Antibody Fv variants against Strongyloidea alpha-galactosidase

Target, Strongyloidea alpha-galactosidase (possibly a single domain): MSNDLRVIAPEFRRILLNRDVIAIDQDPLGRMGRLMAYMSGISIYVKSITPVYAYDTSFAIAMLNRRNRTNAVQLRLRNLGLTNGRGYLLKNLWSNTPVITVYPSHTLRLRVPATGASMYRAELIKPA

Starting Fv (heavy chain H: and light chain L:, each numbered sequentially): VH: QVQLQESGPGLVKPSQTLSLTCSFSGFPSPSSMGWLGWIRQPSGKGLEWLAYIDYKGNTDYNPSLKSRLTISKDTSKNQVSLKITSVTAADTAVYFCAREDNSILDYWGQGTLVTVSS VL: DIQMTQSTSSLSASVGDRVTITCRASQRIGTSVAWYQQKPGKAVKLLIYYASYLYSGVPSRFSGSGSGTDYTLTISSLQQEDFATYFCQQTYDDPPTFGQGTKLEIK

Computed backbone of the complex, before any changes:
Amino acid sequence: MSNDLRVIAPEFRRILLNRDVIAIDQDPLGRMGRLMAYMSGISIYVKSITPVYAYDTSFAIAMLNRRNRTNAVQLRLRNLGLTNGRGYLLKNLWSNTPVITVYPSHTLRLRVPATGASMYRAELIKPA
Amino acid sequence: QVQLQESGPGLVKPSQTLSLTCSFSGFPSPSSMGWLGWIRQPSGKGLEWLAYIDYKGNTDYNPSLKSRLTISKDTSKNQVSLKITSVTAADTAVYFCAREDNSILDYWGQGTLVTVSS
Amino acid sequence: DIQMTQSTSSLSASVGDRVTITCRASQRIGTSVAWYQQKPGKAVKLLIYYASYLYSGVPSRFSGSGSGTDYTLTISSLQQEDFATYFCQQTYDDPPTFGQGTKLEIK
């Protein structure tokens, strides 16, 4: 995702300057991120990224928490546009989380720090 | 290999403060620890989540217990600590250190028993 | 809070048996369930996430199933090292909540 900093809250601009966010923003696919959900002060952005198989892309998911409290959000992957039934390898870009396989029907509960962000890469699993 | 090890006082008198320490190792970097925290199991009861902390010091507390809990970290010692104030017999439990990430508790310690008794 | 109930607190079985342990949620939570193995003096181990997916390194004799409110953990052919306490966790909403555990004992 790429956002015009002139229209984005200051806390999101700080996230855009993060190395991991910059790497996602510079993905060769070149597609813009979109705000896909907003709940309880937490904005959820999804961006199509590489690798791509046929017409189905991988995704980055970014969450920006505007509140002064750490909170968790529930993310139904299908509702964020992650619809390929072959599944995705999910990686938390802030931690050394073992990569896990997730599917469109899964609801992830993800913890976002107070006035902070979380960022995930969901890599579409390669066809056999 | 990630390892978590709890240590605690074993016995604490009512009204005192319970202090627990979780020593961790095997994370490739500080940022890779995710959310490290505490879950307890009172005798004959289910597990109860208490608190989490991340490597930057962001915290998350069980709201029903928040007024008595303080979680902290000492990154130089690879330790996370929990304090519970004004303890009673209801705080008697096995206390576990655990790591949460992506809604999953993928690393746990062995647990340490704390008994609150006069 | 979402309550997770394991109605069986203790279960006796022999090596080689097929064992099923159940867990019920107080509301619909889809597949947002994890299963754990606990042995005295040892670190707790994650077995199953999202109701049915094996965590890395978990033997294939373990399987999970369920959707909605009723969930099961199955051990297809019980081994000596499988005698332990097993508990479920809902991963749907905060606070995370857990079943009381089912202790699997040698018959």
């Amino acid at each position: 995702m790429s956002n015009d900093l002139r229209v984005i809250a200051p806390e999101f601009r700080r996230i855009l300057l993060n190395r991991d966010v910059i790497a996602i923003d510079q993905d060769p696919l070149g597609r813009m991120g979109r705000l896909m959900a907003y709940m309880s002060g937490i904005s959820i952005y999804v961006k199509s990224i590489t690798p791509v198989y046929a017409y189905d892309t991988s995704f980055a998911i970014a969450m920006l928490n505007r509140r002064n409290r750490t909170n968790a959000v529930q993310l139904r992957l299908r509702n964020l546009g992650l619809t390929n039934g072959r599944g995705y390898l999910l990686k938390n870009l802030w931690s050394n989380t073992p990569v896990i396989t997730v599917y469109p029907s899964h609801t992830l509960r993800l913890r976002v720090p107070a006035t902070g962000a979380s960022m995930y890469r969901a890599e579409l699993i390669k066809p056999a | 290999q990630v390892q978590l090890q709890e240590s605690g006082p074993g016995l604490v008198k009512p009204s005192q403060t319970l202090s627990l320490t979780c020593s961790f190792s095997g994370f490739p970097s500080p940022s890779s620890m995710g959310w490290l925290g505490w879950i307890r199991q009172p005798s004959g009861k289910g597990l109860e989540w208490l608190a989490y902390i991340d490597y930057k010091g962001n915290t998350d507390y069980n709201p029903s217990l928040k007024s008595r809990l303080t979680i902290s970290k000492d990154t130089s010692k690879n330790q996370v600590s929990l304090k519970i104030t004004s303890v009673t017999a209801a705080d008697t439990a096995v206390y576990f250190c655990a790591r949460e990430d992506n809604s999953i508790l993928d690393y746990w310690g062995q647990g340490t028993l704390v008994t609150v008794s006069s | 809070d979402i309550q997770m109930t394991q109605s069986t607190s203790s279960l006796s079985a022999s090596v080689g048996d097929r064992v099923t342990i159940t867990c019920r949620a107080s509301q619909r939570i889809g597949t947002s369930v994890a299963w754990y193995q606990q042995k005295p003096g040892k670190a707790v181990k994650l077995l199953i996430y999202y109701a049915s997916y094996l965590y890395s390194g978990v033997p294939s004799r373990f399987s999970g199933s369920g959707s909605g409110t009723d969930y099961t953990l199955t051990i297809s052919s019980l081994q000596q090292e499988d005698f332990a306490t097993y508990f479920c966790q809902q991963t749907y909403d905060d606070p995370p909540t857990f079943g009381q555990g089912t202790k699997l004992e040698i018959k």

All structures here are computer models, and every effect on binding is predicted from them rather than measured.

Step 1. H:D101F replaces a CDR-H3 aspartate that hydrogen-bonds to target N92, S95 and T97 and rests against T97. The predicted effect is positive, and the variant becomes the current lead. The ring lies against target T97, P98 and I100, suggesting that nonpolar packing here outweighs the lost hydrogen bonds. Elsewhere, H:S31 gains contact with target S95 and N96, and H:Y55 with the target W94 backbone, while L:Y49 leaves target I100.

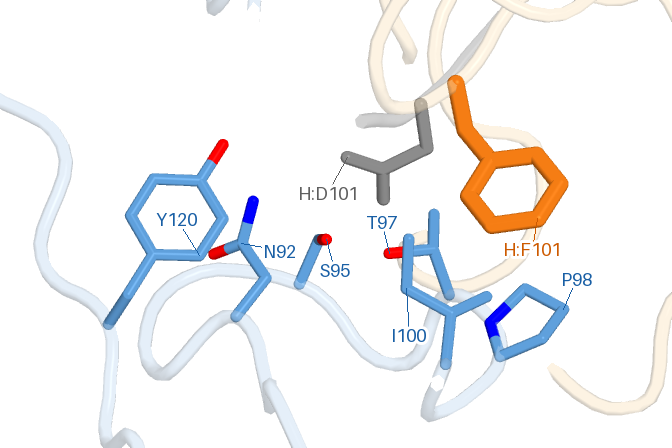
H:D101F, with the old side chain gray, the new one orange, and target N92, S95, T97, P98, I100 and Y120 blue. These views use one predicted model apiece and draw its polar contacts as dashes; some don't hold up in repeat predictions, and the text doesn't count them.

Step 2. L:T31Q lengthens a CDR-L1 residue that only grazes target S105 and H106. The predicted effect is neutral, so the current lead stays. Glutamine just brushes target S105, and H:Y55 loses its hydrogen bond to target W94. The position seems too peripheral for this polar exchange to matter.

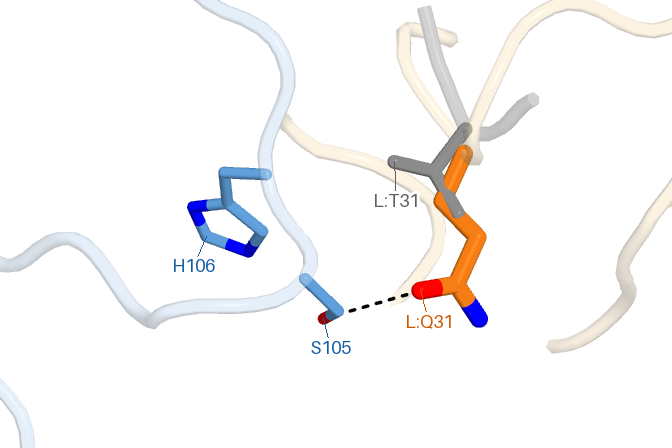
L:T31Q beside target S105 and H106.

Step 3. H:G34S adds a side chain to a CDR-H1 glycine in marginal contact with target T97. The change is predicted to destabilize the complex greatly and is dropped. The variant cannot be placed reliably on the target. Space may be tight here, or the loop may need a backbone shape that glycine adopts most easily.

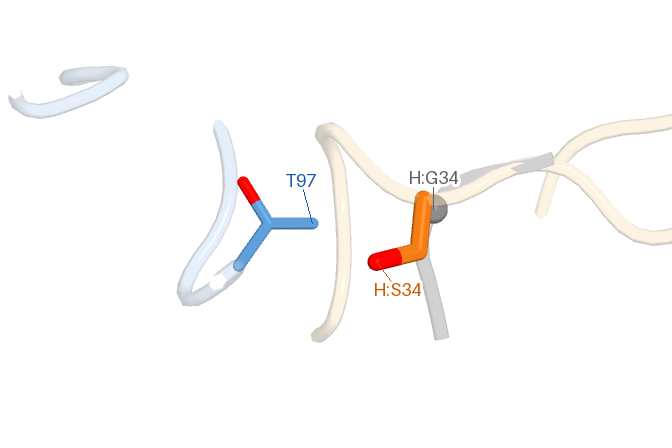
H:G34S near target T97, overlaid on the current lead's pose.

Step 4. L:D94P removes a CDR-L3 aspartate that lies against target R109 and forms salt bridges with R109 and R111. This is expected to hurt badly, and the aspartate stays. No trustworthy model of the complex emerges. Losing the negative charge beside the arginines is a likely cause, though proline could also distort the loop.

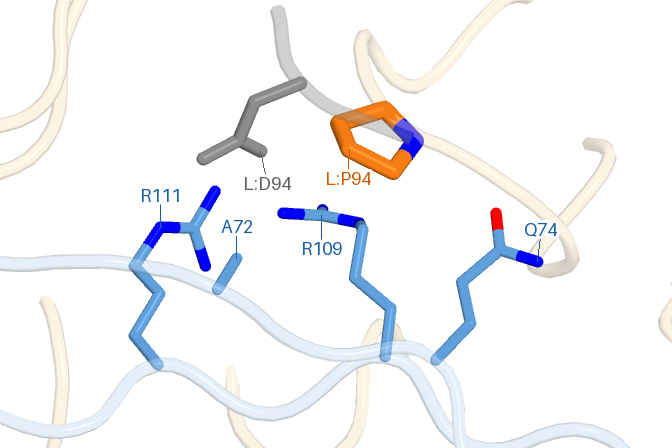
L:D94P with target A72, Q74, R109 and R111.

Step 5. H:N58Y puts an aromatic ring in CDR-H2, where asparagine sits against target P113. The predicted effect is strongly negative, and the current lead is unchanged. The binding mode becomes uncertain. Tyrosine often stacks well on proline, but here it may be too large for the available space.

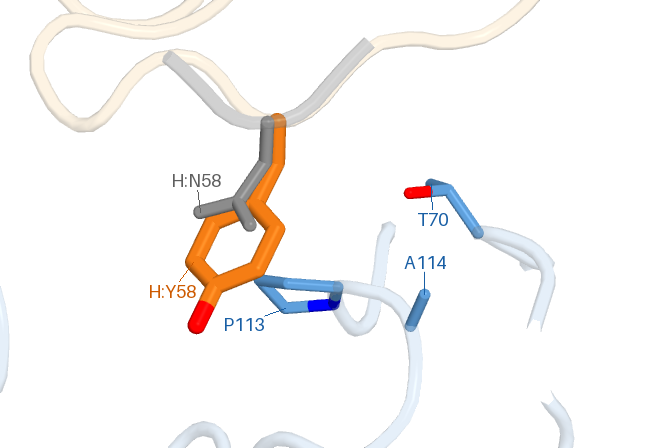
H:N58Y with target T70, P113 and A114.

Step 6. H:S31T adds a methyl group to a CDR-H1 serine that touches target S95 and shares a backbone-to-backbone hydrogen bond with target N96. Predicted stability is about the same, and serine stays. Threonine keeps the backbone bond and adds a hydrogen bond to N96, but the S95 contact goes, as does that of H:W35 with target T70. These gains and losses may cancel.

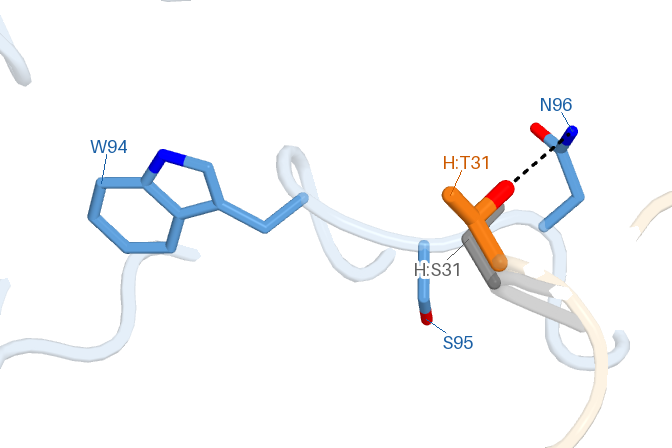
H:S31T beside target W94, S95 and N96.

Step 7. H:W35F shrinks a CDR-H1 tryptophan that lies against target T70 and R111. A large destabilization is predicted, so tryptophan is retained. The model gives no dependable contacts for the variant. Phenylalanine probably cannot cover the same surface as the broader indole, a ring well suited to lying along arginine.

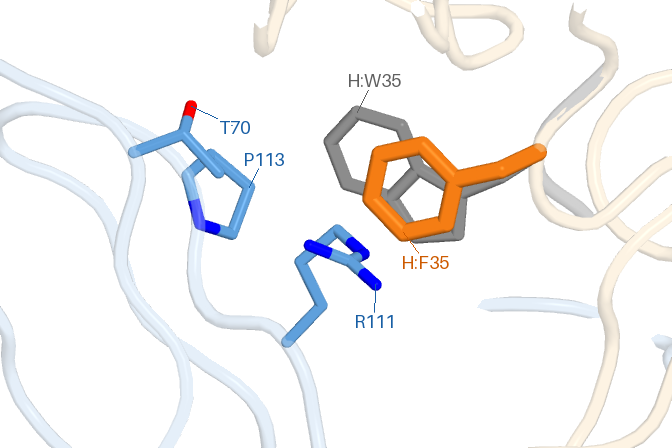
H:W35F with target T70, R111 and P113, overlaid on the current lead's pose.

Step 8. H:F101R and L:Y50H come together. The phenylalanine contacts target T97, P98 and I100, and the CDR-L2 tyrosine contacts target H106 and L108. The pair is expected to hurt severely, and neither change is kept. No reliable binding geometry results. Both put more polar groups against largely nonpolar surface, so either or both could be responsible.

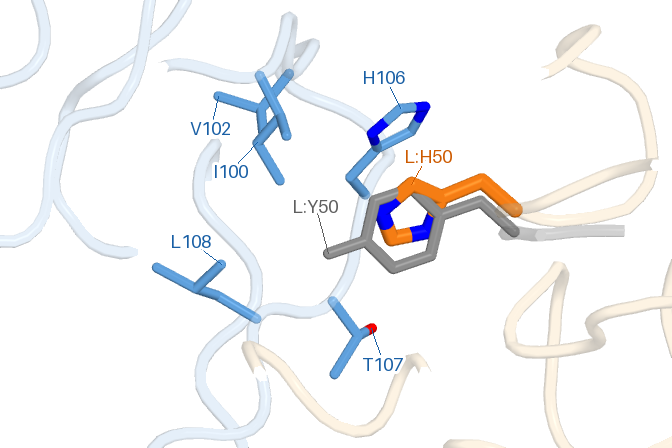
L:Y50H with target I100, V102, H106, T107 and L108.

Step 9. L:D94Y exchanges the aspartate paired with target R109 and R111 for a neutral aromatic residue. The predicted effect is sharply negative, and the change is set aside. The variant's placement is unresolved. Proline and tyrosine differ greatly in shape yet fare alike, which points to the missing carboxylate as the shared problem.

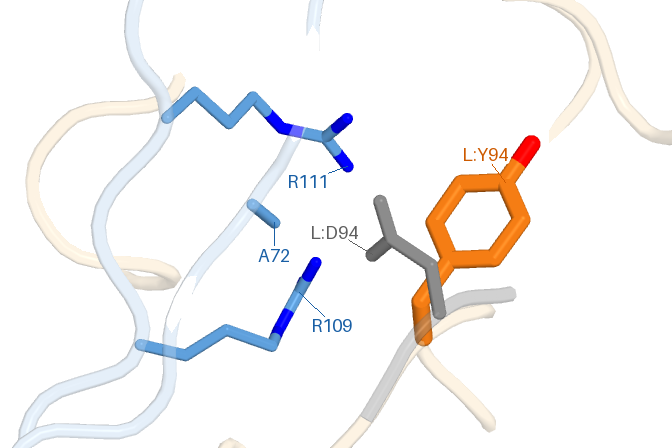
L:D94Y with target A72, R109 and R111.

Step 10. H:G34I adds bulk at the glycine that skims target T97, while L:Y53F removes the hydroxyl from a CDR-L2 tyrosine resting on target Y103 and H106. Together they are predicted to destabilize the complex heavily, and both are dropped. New contacts cannot be assigned with confidence. Step 3 makes the loss of glycine the likelier cause, but the effect of L:Y53F alone is unknown.

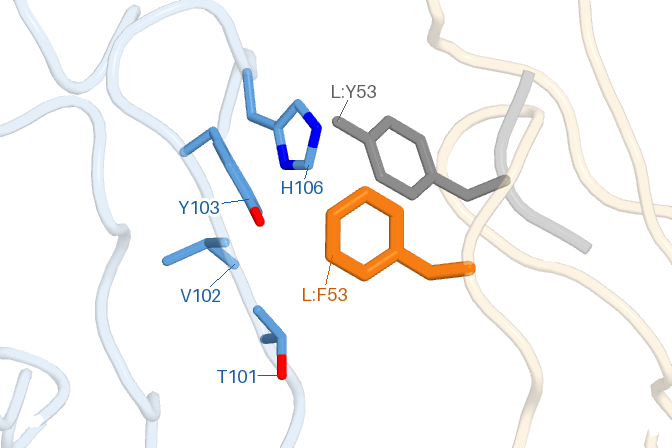
L:Y53F with target T101, V102, Y103 and H106.

Step 11. H:F101L substitutes a branched aliphatic side chain for the ring against target T97, P98 and I100. It is expected to hurt a great deal, so phenylalanine remains. The model settles on no convincing arrangement. Hydrophobicity alone seems insufficient: leucine offers neither the reach and flat face of phenylalanine nor the hydrogen bonds of the earlier aspartate.

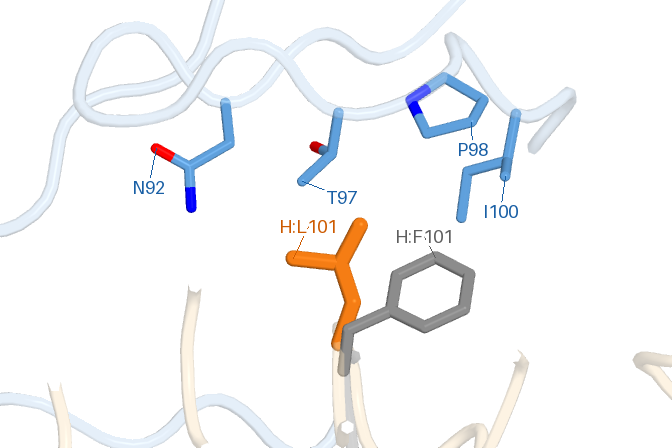
H:F101L with target N92, T97, P98 and I100.

Step 12. H:S31I and L:T91I introduce isoleucine into both chains. The serine contacts target S95 and the N96 backbone, while the CDR-L3 threonine hardly reaches target R109. The predicted effect is negative and large, and the current lead stands. With no reliable structure, the contacts do not explain the result, and neither change can be singled out.

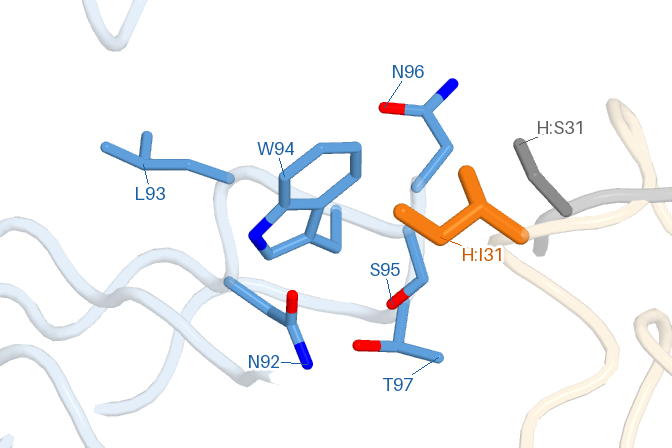
H:S31I near target N92, W94, S95 and N96, overlaid on the current lead's pose.

Step 13. H:N102W enlarges a CDR-H3 asparagine that sits against target I100 and L110. The change is predicted to destabilize the complex severely and is not kept. Where this variant would sit is unclear. Nonpolar neighbours should suit tryptophan chemically, so its size is the more plausible obstacle.

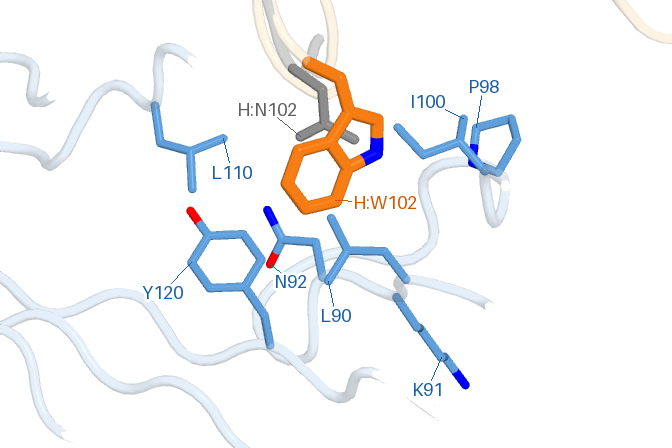
H:N102W among target L90, K91, P98, I100, L110 and Y120.

Step 14. H:N102A trims the same asparagine, against target I100 and L110, to a methyl side chain. The predicted effect is strongly positive, and the current lead now carries H:D101F and H:N102A. Alanine only lightly touches target L90, I100, R109 and L110, but H:F101 gains packing against target K91 and Y120, and L:Y49 returns to target I100. H:S31 gives up target S95 and N96, and H:S32 no longer packs against N96. A small nonpolar residue probably avoids burying an amide and lets the neighbouring ring settle more closely.

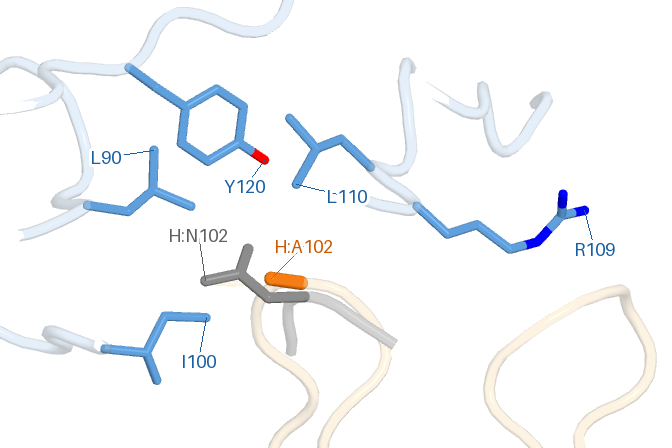
H:N102A among target L90, I100, R109, L110 and Y120.

Step 15. H:S31A and L:Y53V reduce a side chain in each chain. The serine now hydrogen-bonds through its backbone to target N92, and the tyrosine lies on target Y103 and H106. The pair is expected to help, and both changes join the current lead. Alanine just grazes N92, while valine keeps the Y103 packing without H106. L:Y50 gains contact with target I100 and V102, and L:Y92 loses a backbone hydrogen bond to target R109. The smaller valine may let L:Y50 fit more closely, but neither change can be credited alone.

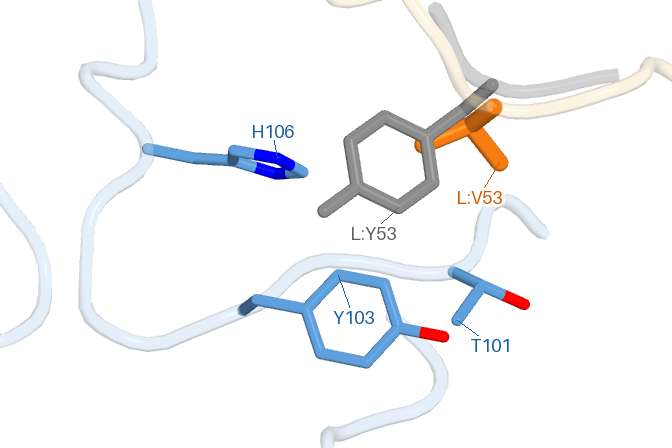
L:Y53V with target T101, Y103 and H106.

The best design overall carries H:S31A, H:D101F, H:N102A and L:Y53V. Its interface is modelled with confidence, and its complex is predicted to be far more stable than that of the starting Fv.

Final Fv: VH: QVQLQESGPGLVKPSQTLSLTCSFSGFPSPASMGWLGWIRQPSGKGLEWLAYIDYKGNTDYNPSLKSRLTISKDTSKNQVSLKITSVTAADTAVYFCAREFASILDYWGQGTLVTVSS VL: DIQMTQSTSSLSASVGDRVTITCRASQRIGTSVAWYQQKPGKAVKLLIYYASVLYSGVPSRFSGSGSGTDYTLTISSLQQEDFATYFCQQTYDDPPTFGQGTKLEIK

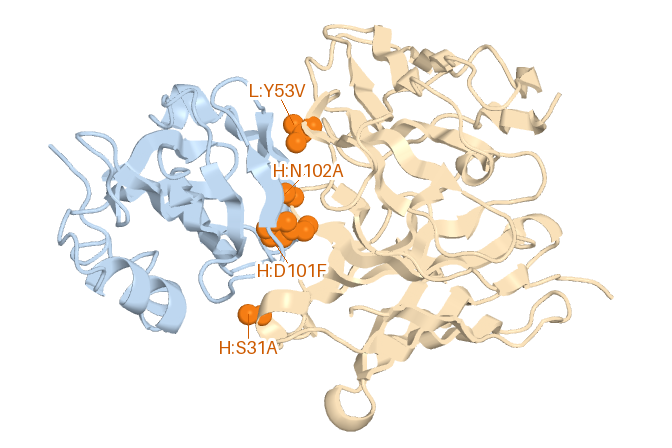
The whole final complex, with the target pale blue, the binder pale orange and the side chains that differ from the start as orange spheres.

Against the target's nonpolar patch around L90, P98, I100 and Y120, the predictions favor phenylalanine at H:101 beside a small residue, alanine, at H:102. L:Y49, L:Y50 and H:I104 add packing around target I100, with L:Y50 extending to target V102, H106 and L108. Valine at L:53 and alanine at H:31 are favored as a pair.

Around target R109 and R111, the predictions favor a negative charge at L:94 and the broad ring of tryptophan at H:35, with glycine kept at H:34. H:D60, H:E100 and L:D93 also form modelled salt bridges to these arginines, although no step tests them.

The predictions argue against removing the charge at L:94, shrinking the ring at H:35, using leucine at H:101, or adding bulk at H:34, H:58 or H:102. Overall, they favor acidic side chains facing the arginines and aromatic rings on the nonpolar patch, with neighbours small enough to let those rings fit.